The target, an HTH arsR-type domain-containing protein from Alphaproteobacteria: MNGPIKYTEGFGGTPGAAFHAVTLLKTLSHEGRLQILCLLLDRDLSVGQLAEALGLSQPTASQQLMRLRAEGYLGARRVGKMVIYHLLRQDVKPIIEALRDAFCVAPQER

The starting design, a 79-residue minibinder: SKIHIYDKFTPEDAADFFYDNGLDISEEDAEAILEQAKRDFREERREAGADGESEDETREKFINLLLSYGQEFMRRRNQ

Modelled complex:
Amino acid sequence: MNGPIKYTEGFGGTPGAAFHAVTLLKTLSHEGRLQILCLLLDRDLSVGQLAEALGLSQPTASQQLMRLRAEGYLGARRVGKMVIYHLLRQDVKPIIEALRDAFCVAPQER
Amino acid sequence: SKIHIYDKFTPEDAADFFYDNGLDISEEDAEAILEQAKRDFREERREAGADGESEDETREKFINLLLSYGQEFMRRRNQ
């Protein structure tokens, strides 16, 4: 984007852009999902690592990961006997970082 | 919507979900299990409805069903 901001590059320019943004906000409006995304900003983690860090049962963490993955936010790869999750959508990272920076003091201590 | 919830799950999603739960099920078998779970879940909802159920409750129920089907698959294969 090297010239004047075009309508097509904001929410109003791309059909469905506002809908996709609202969809992201709905996904983020759950404490467990937001916390999973925050933890995945800095490293790739297994379901067990996420569950332990968040004080969740593994089935509960698995459910949130399936939603995030089905919505396209996460990718995964197998390493040994674990599935390791990572943020797939790089455009989401600055948004999650802004939320973490605004509300969290020491996210890595969990 | 509730219909779109389980339509978005892929065989790879299911295989990794099973793996996270200690069930070593191939992607091909996970696909068959996932499709059966989707069919049965849709049928159950057509007959009984889901009045008052939130989207998160529906997702939890489907994922629990999927897990139970994966566990049964492993039980039968190990027999």

The site centred on a target helix bearing Ser62, Gln63, Met66, Arg67, Arg69 and Ala70, and extended to Val47 and the strand residues Arg78, Val83 and Tyr85. The binder met this mix of nonpolar, polar and positively charged side chains mainly with its first and third helices. All structures and effects on binding described here were computed, and none was measured.

## Candidate 1

Binder Asp16 was changed to Ala and Glu60 to Ile. Asp16 had formed salt bridges with target Arg69 and Arg78, and Glu60 a backbone hydrogen bond with target Gln63. With these changes, binding would probably be severely compromised. No reliable bound arrangement emerged. The lost charge pairing was a plausible cause, though neither change was tested alone.

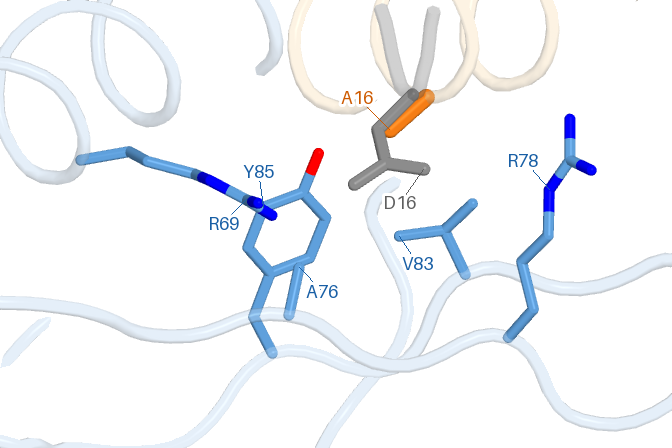
Asp16 to Ala beside target Arg69 and Arg78, with the old side chain gray, the new one orange and target residues blue. Each close-up shows one of several predicted models, with close polar atoms joined by dashes; a bond that most other predictions lack is treated as absent in the text.

## Candidate 2

Glu12 to Trp and Asp56 to Tyr replaced binder acids paired with target Arg69 and Arg67, respectively. Against the running best, predicted binding was judged far worse. The binder could not be placed with confidence, perhaps because these arginines needed at least one of the acidic partners.

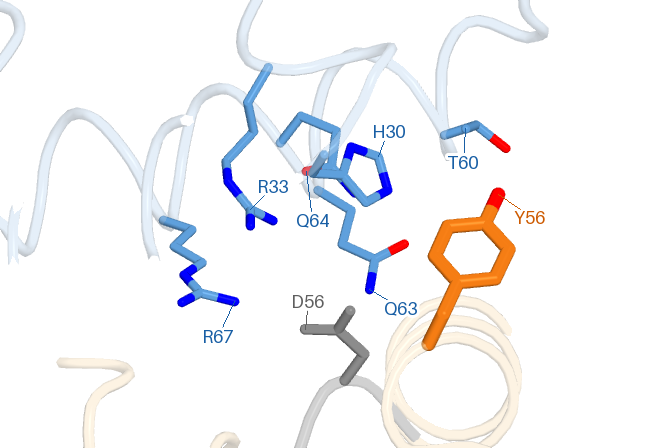
Asp56 to Tyr near target Arg33, Gln63 and Arg67.

## Candidate 3

Binder Glu60, whose backbone hydrogen-bonded to target Gln63, was changed to His. The computed effect on binding was neutral. The histidine kept that bond and added packing and another hydrogen bond to the same glutamine, without evident benefit. The starting design remained the running best.

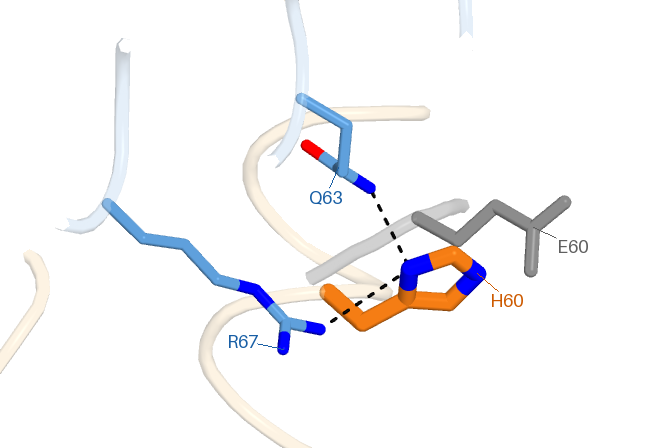
Glu60 to His near target Gln63 and Arg67.

## Candidate 4

Arg59 to Phe replaced a binder residue that lay against target Arg67. With this change, binding would be expected to improve greatly, and it was carried forward. The ring rested on target Met66 and Arg67, while binder Ile5 gained contact with target Arg67 and Glu71. The gain probably came from removing repulsion between two positive charges while covering nonpolar surface.

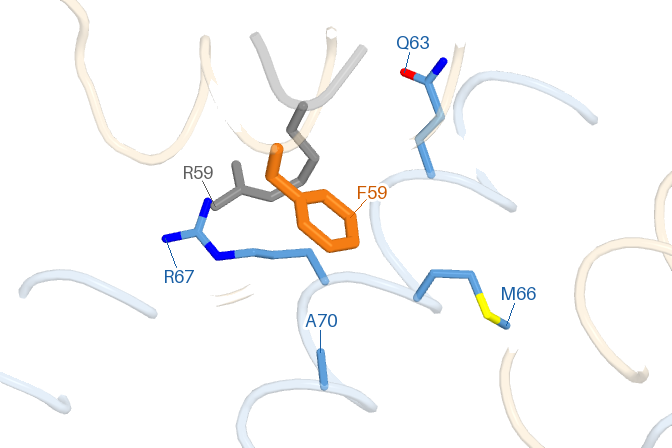
Arg59 to Phe beside target Met66 and Arg67.

## Candidate 5

Binder Asp13 was changed to Ile and Ile63 to Ala. The aspartate had paired with target Arg69, and the original isoleucine had touched target Gln63. Modelled binding was judged better, and both changes entered the running best. Binder Ile13 lay across target Met66, Arg69 and Ala70, and the alanine still reached target Gln63. Nonpolar packing may have outweighed the lost salt bridge, but the credit could not be divided between the changes.

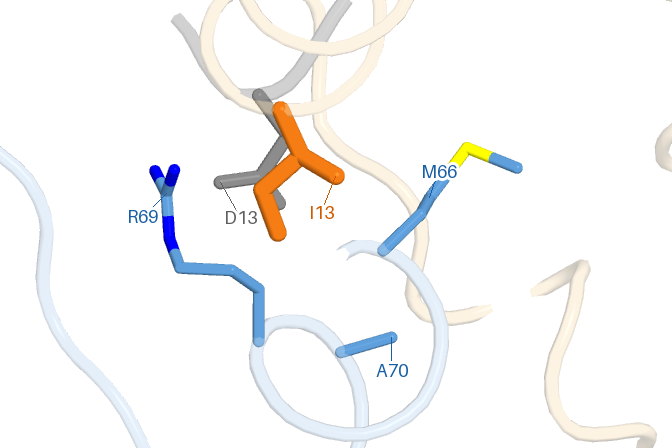
Asp13 to Ile with target Met66, Arg69 and Ala70.

## Candidate 6

Ile13 to Trp enlarged the binder residue spanning target Met66, Arg69 and Ala70. The prediction for binding was unfavorable. Tryptophan kept the latter two contacts but lost the methionine, suggesting that a broad ring fitted here less well than a compact, branched chain.

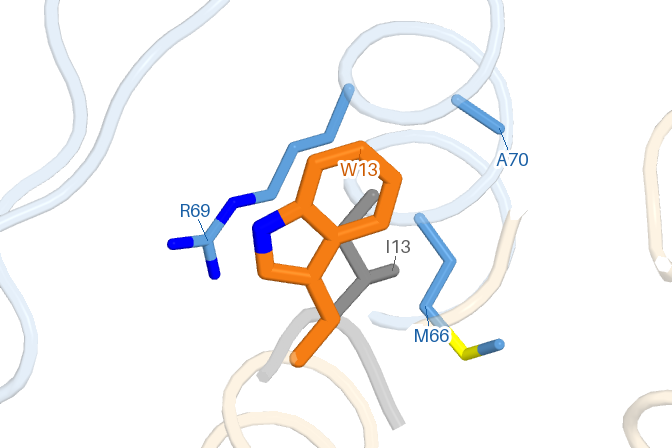
Ile13 to Trp with target Met66, Arg69 and Ala70.

## Candidate 7

Binder Phe17 was changed to Gln and Asp20 to Glu. The ring had covered target Ser62, Gln63 and Met66. The aspartate had touched target Val47 and hydrogen-bonded to Tyr85 and, through its backbone, Gln58. Together these changes would probably weaken binding. Glutamine reached only the methionine, while glutamate kept the tyrosine bond, lost the backbone bond and gained one to target Ser62. Either reduced packing or the longer acid could have been responsible.

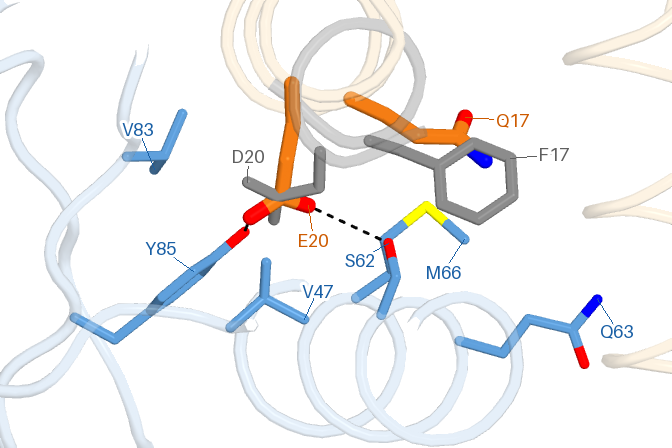
Phe17 to Gln and Asp20 to Glu near target Ser62, Met66 and Tyr85.

## Candidate 8

Asp20 to Ile replaced the binder's hydrogen-bonding partner for target Gln58 and Tyr85. This variant's predicted binding was worse than that of the running best. Isoleucine touched target Val47, Ser62 and Val83 but made neither bond, a loss that packing apparently could not repay.

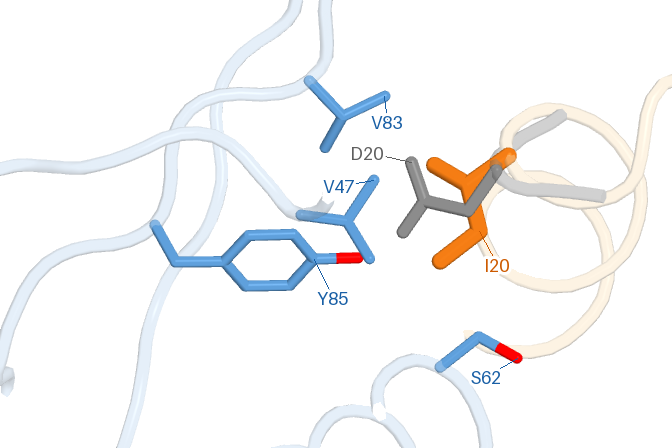
Asp20 to Ile among target Val47, Ser62, Val83 and Tyr85.

## Candidate 9

Asp20 to Phe put a ring at the same binder position, next to target Val47 and Tyr85. The computed call was strongly unfavorable. The ring contacted both, plus target Ser62 and Val83, but the aspartate's hydrogen bonds vanished and binder Tyr19 stopped packing against target Arg78 and Lys81. The added bulk may have disturbed this neighbour.

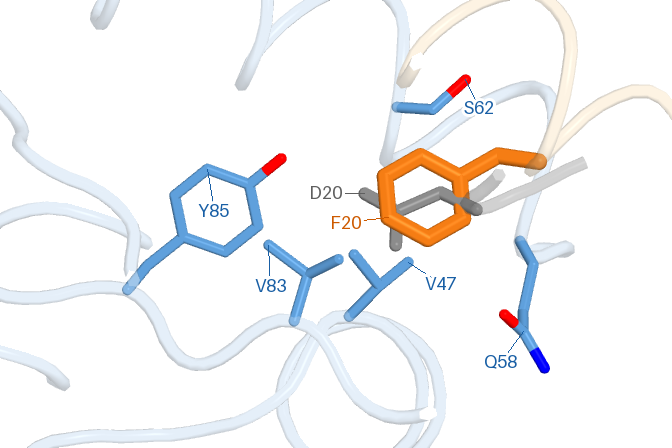
Asp20 to Phe among target Val47, Ser62, Val83 and Tyr85.

## Candidate 10

Ile5 to Met and Phe9 to Tyr altered a binder loop. The isoleucine had touched target Arg67 and Glu71, and the phenylalanine target Met66 and Ala70. Binding would probably be unaffected. Tyrosine preserved the ring's contacts and methionine made no lasting ones, suggesting that binder position 5 contributed little.

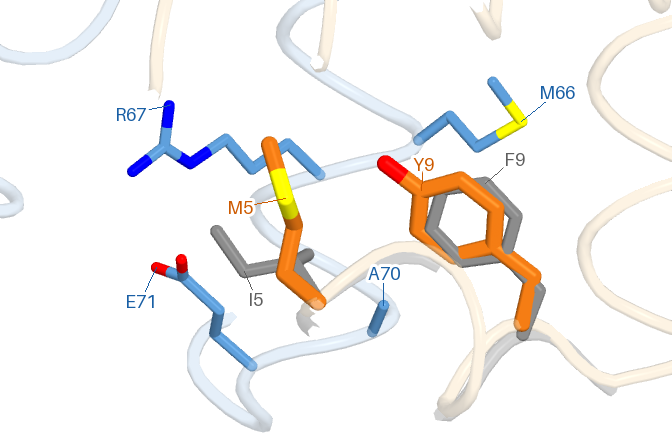
Ile5 to Met and Phe9 to Tyr near target Met66, Arg67, Ala70 and Glu71.

## Candidate 11

Binder Asp16, which bridged target Arg69 and Arg78, was changed to Glu, and binder Leu66, which touched target Met66, to Tyr. Predicted binding was judged equivalent. Glutamate retained only the Arg69 bridge, and the new tyrosine found no steady partner. A new hydrogen bond from binder Tyr19 to target Arg78 may have compensated.

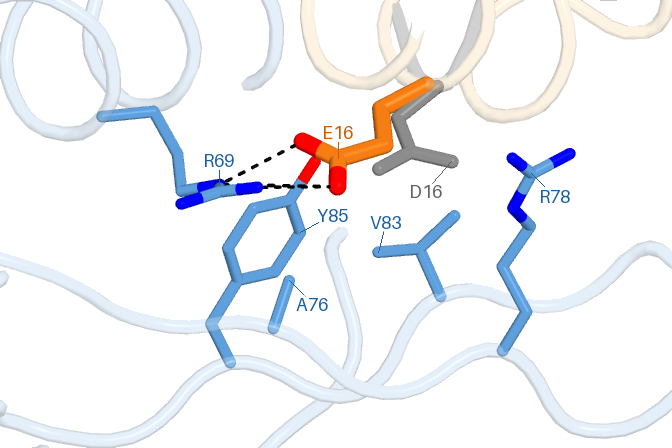
Asp16 to Glu beside target Arg69, Arg78 and Val83.

## Candidate 12

Phe17 to Ile and Asp20 to Tyr replaced the binder's ring over target Ser62, Gln63 and Met66 and its acid bonded to target Tyr85. The modelled effect was strongly unfavorable. Isoleucine touched only the methionine. Tyrosine bonded to the backbone of target Val83 instead, and binder Tyr19 lost contact with target Arg78 and Val83. Both changes may have contributed.

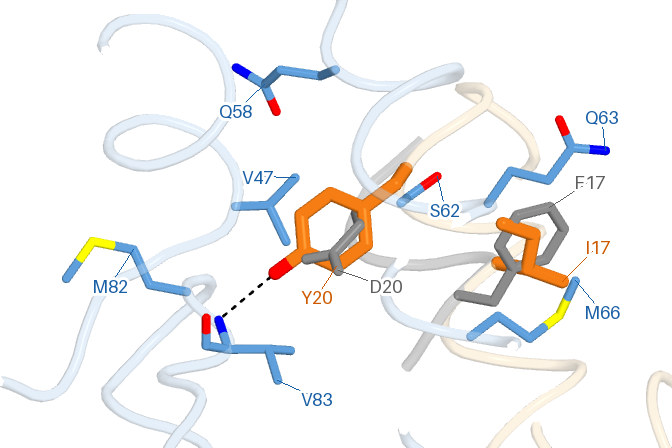
Phe17 to Ile and Asp20 to Tyr near target Val47, Ser62, Met66 and Val83.

## Candidate 13

Ile5 to Ala shortened the binder side chain lying against target Arg67 and Glu71. Binding would be expected to stay about the same. Alanine kept only the arginine contact, again implying a tolerant position.

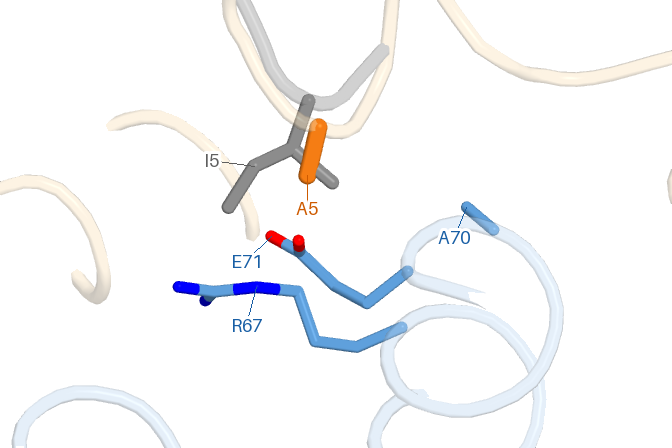
Ile5 to Ala near target Arg67 and Glu71.

## Candidate 14

Binder Ile13 was changed to Tyr and Asn64 to Tyr. The former had covered target Met66, Arg69 and Ala70, and the latter had hydrogen-bonded to target Gln63. Computed binding was judged worse. Binder Tyr13 missed the methionine, as tryptophan had, while Tyr64 merely grazed the glutamine. Either loss could explain the decline.

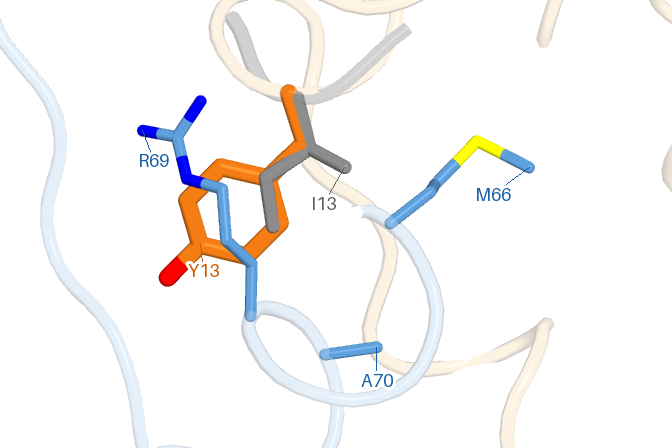
Ile13 to Tyr with target Met66, Arg69 and Ala70.

## Candidate 15

Phe17 to Val, made alone, removed the binder's ring from target Ser62, Gln63 and Met66. The prediction was strongly unfavorable. Valine reached only the methionine, which in turn lost contact with binder Ile13 and Leu66. The ring probably both covered the target helix and supported the surrounding packing.

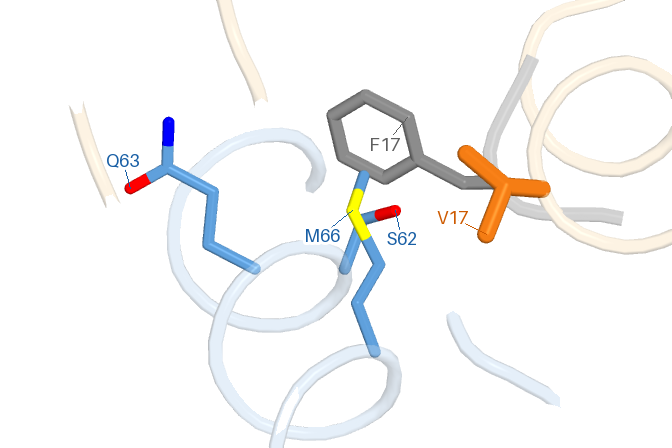
Phe17 to Val beside target Ser62, Gln63 and Met66.

## Candidate 16

Binder Phe9 was changed to Val and Glu47 to Ala. The ring had touched target Met66 and Ala70, whereas the glutamate, in the second helix, had no stable target contact. With both changes, binding would probably improve, and this became the running best. Valine kept only the methionine contact and alanine made none, so the contacts did not explain the gain.

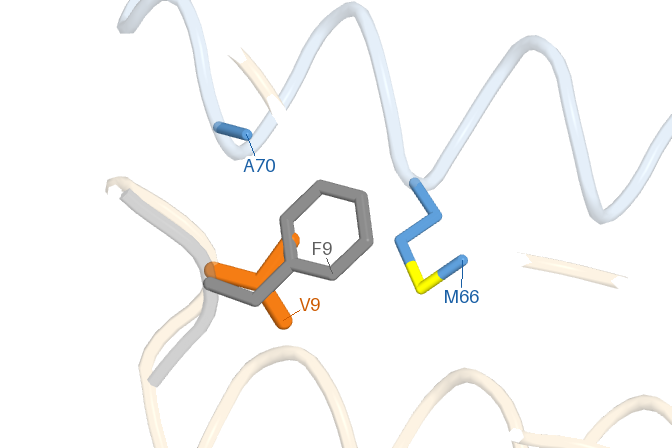
Phe9 to Val near target Met66 and Ala70.

## Candidate 17

Ala47 to Arg and Glu57 to Ser altered two binder residues without lasting target contacts. Predicted binding was judged equivalent, and the running best stood. Neither new residue engaged the target, which probably explained the indifference.

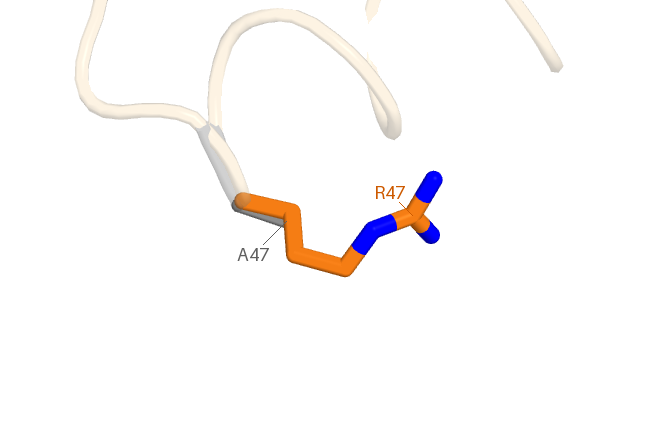
Ala47 to Arg, with no target residue near enough to draw.

## The final design and what the target favored

The best design overall was candidate 16: SKIHIYDKVTPEIAADFFYDNGLDISEEDAEAILEQAKRDFREERRAAGADGESEDETFEKFANLLLSYGQEFMRRRNQ

It carried Phe9 to Val, Asp13 to Ile, Glu47 to Ala, Arg59 to Phe and Ile63 to Ala. Its interface was modelled with confidence, and its predicted binding was far better than the starting design's.

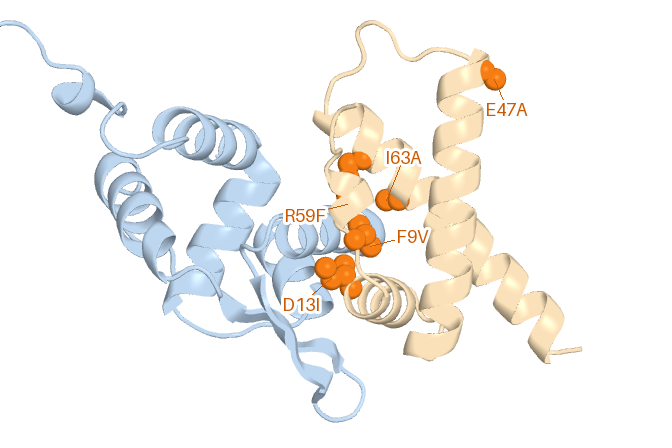
The final complex, with the target pale blue, the binder pale orange and side chains that differ from the start as orange spheres.

The predictions favored nonpolar packing around target Met66, supplied by Phe at binder positions 17 and 59 and a compact Ile at 13. Around that patch they favored polar binder residues: Asp20 bonded to target Tyr85 and, on the weaker evidence of paired changes, an acid at 16 facing target Arg69 and Arg78, Asp56 facing target Arg33 and Arg67, and Asn64 bonded to target Gln63. Binder positions 5, 9 and 47 tolerated variety.

The predictions argued against a positive charge at binder position 59, large rings at 13, smaller side chains at 17, and nonpolar or aromatic residues at 20. They also suggested caution in removing the acids at 12, 16 and 56.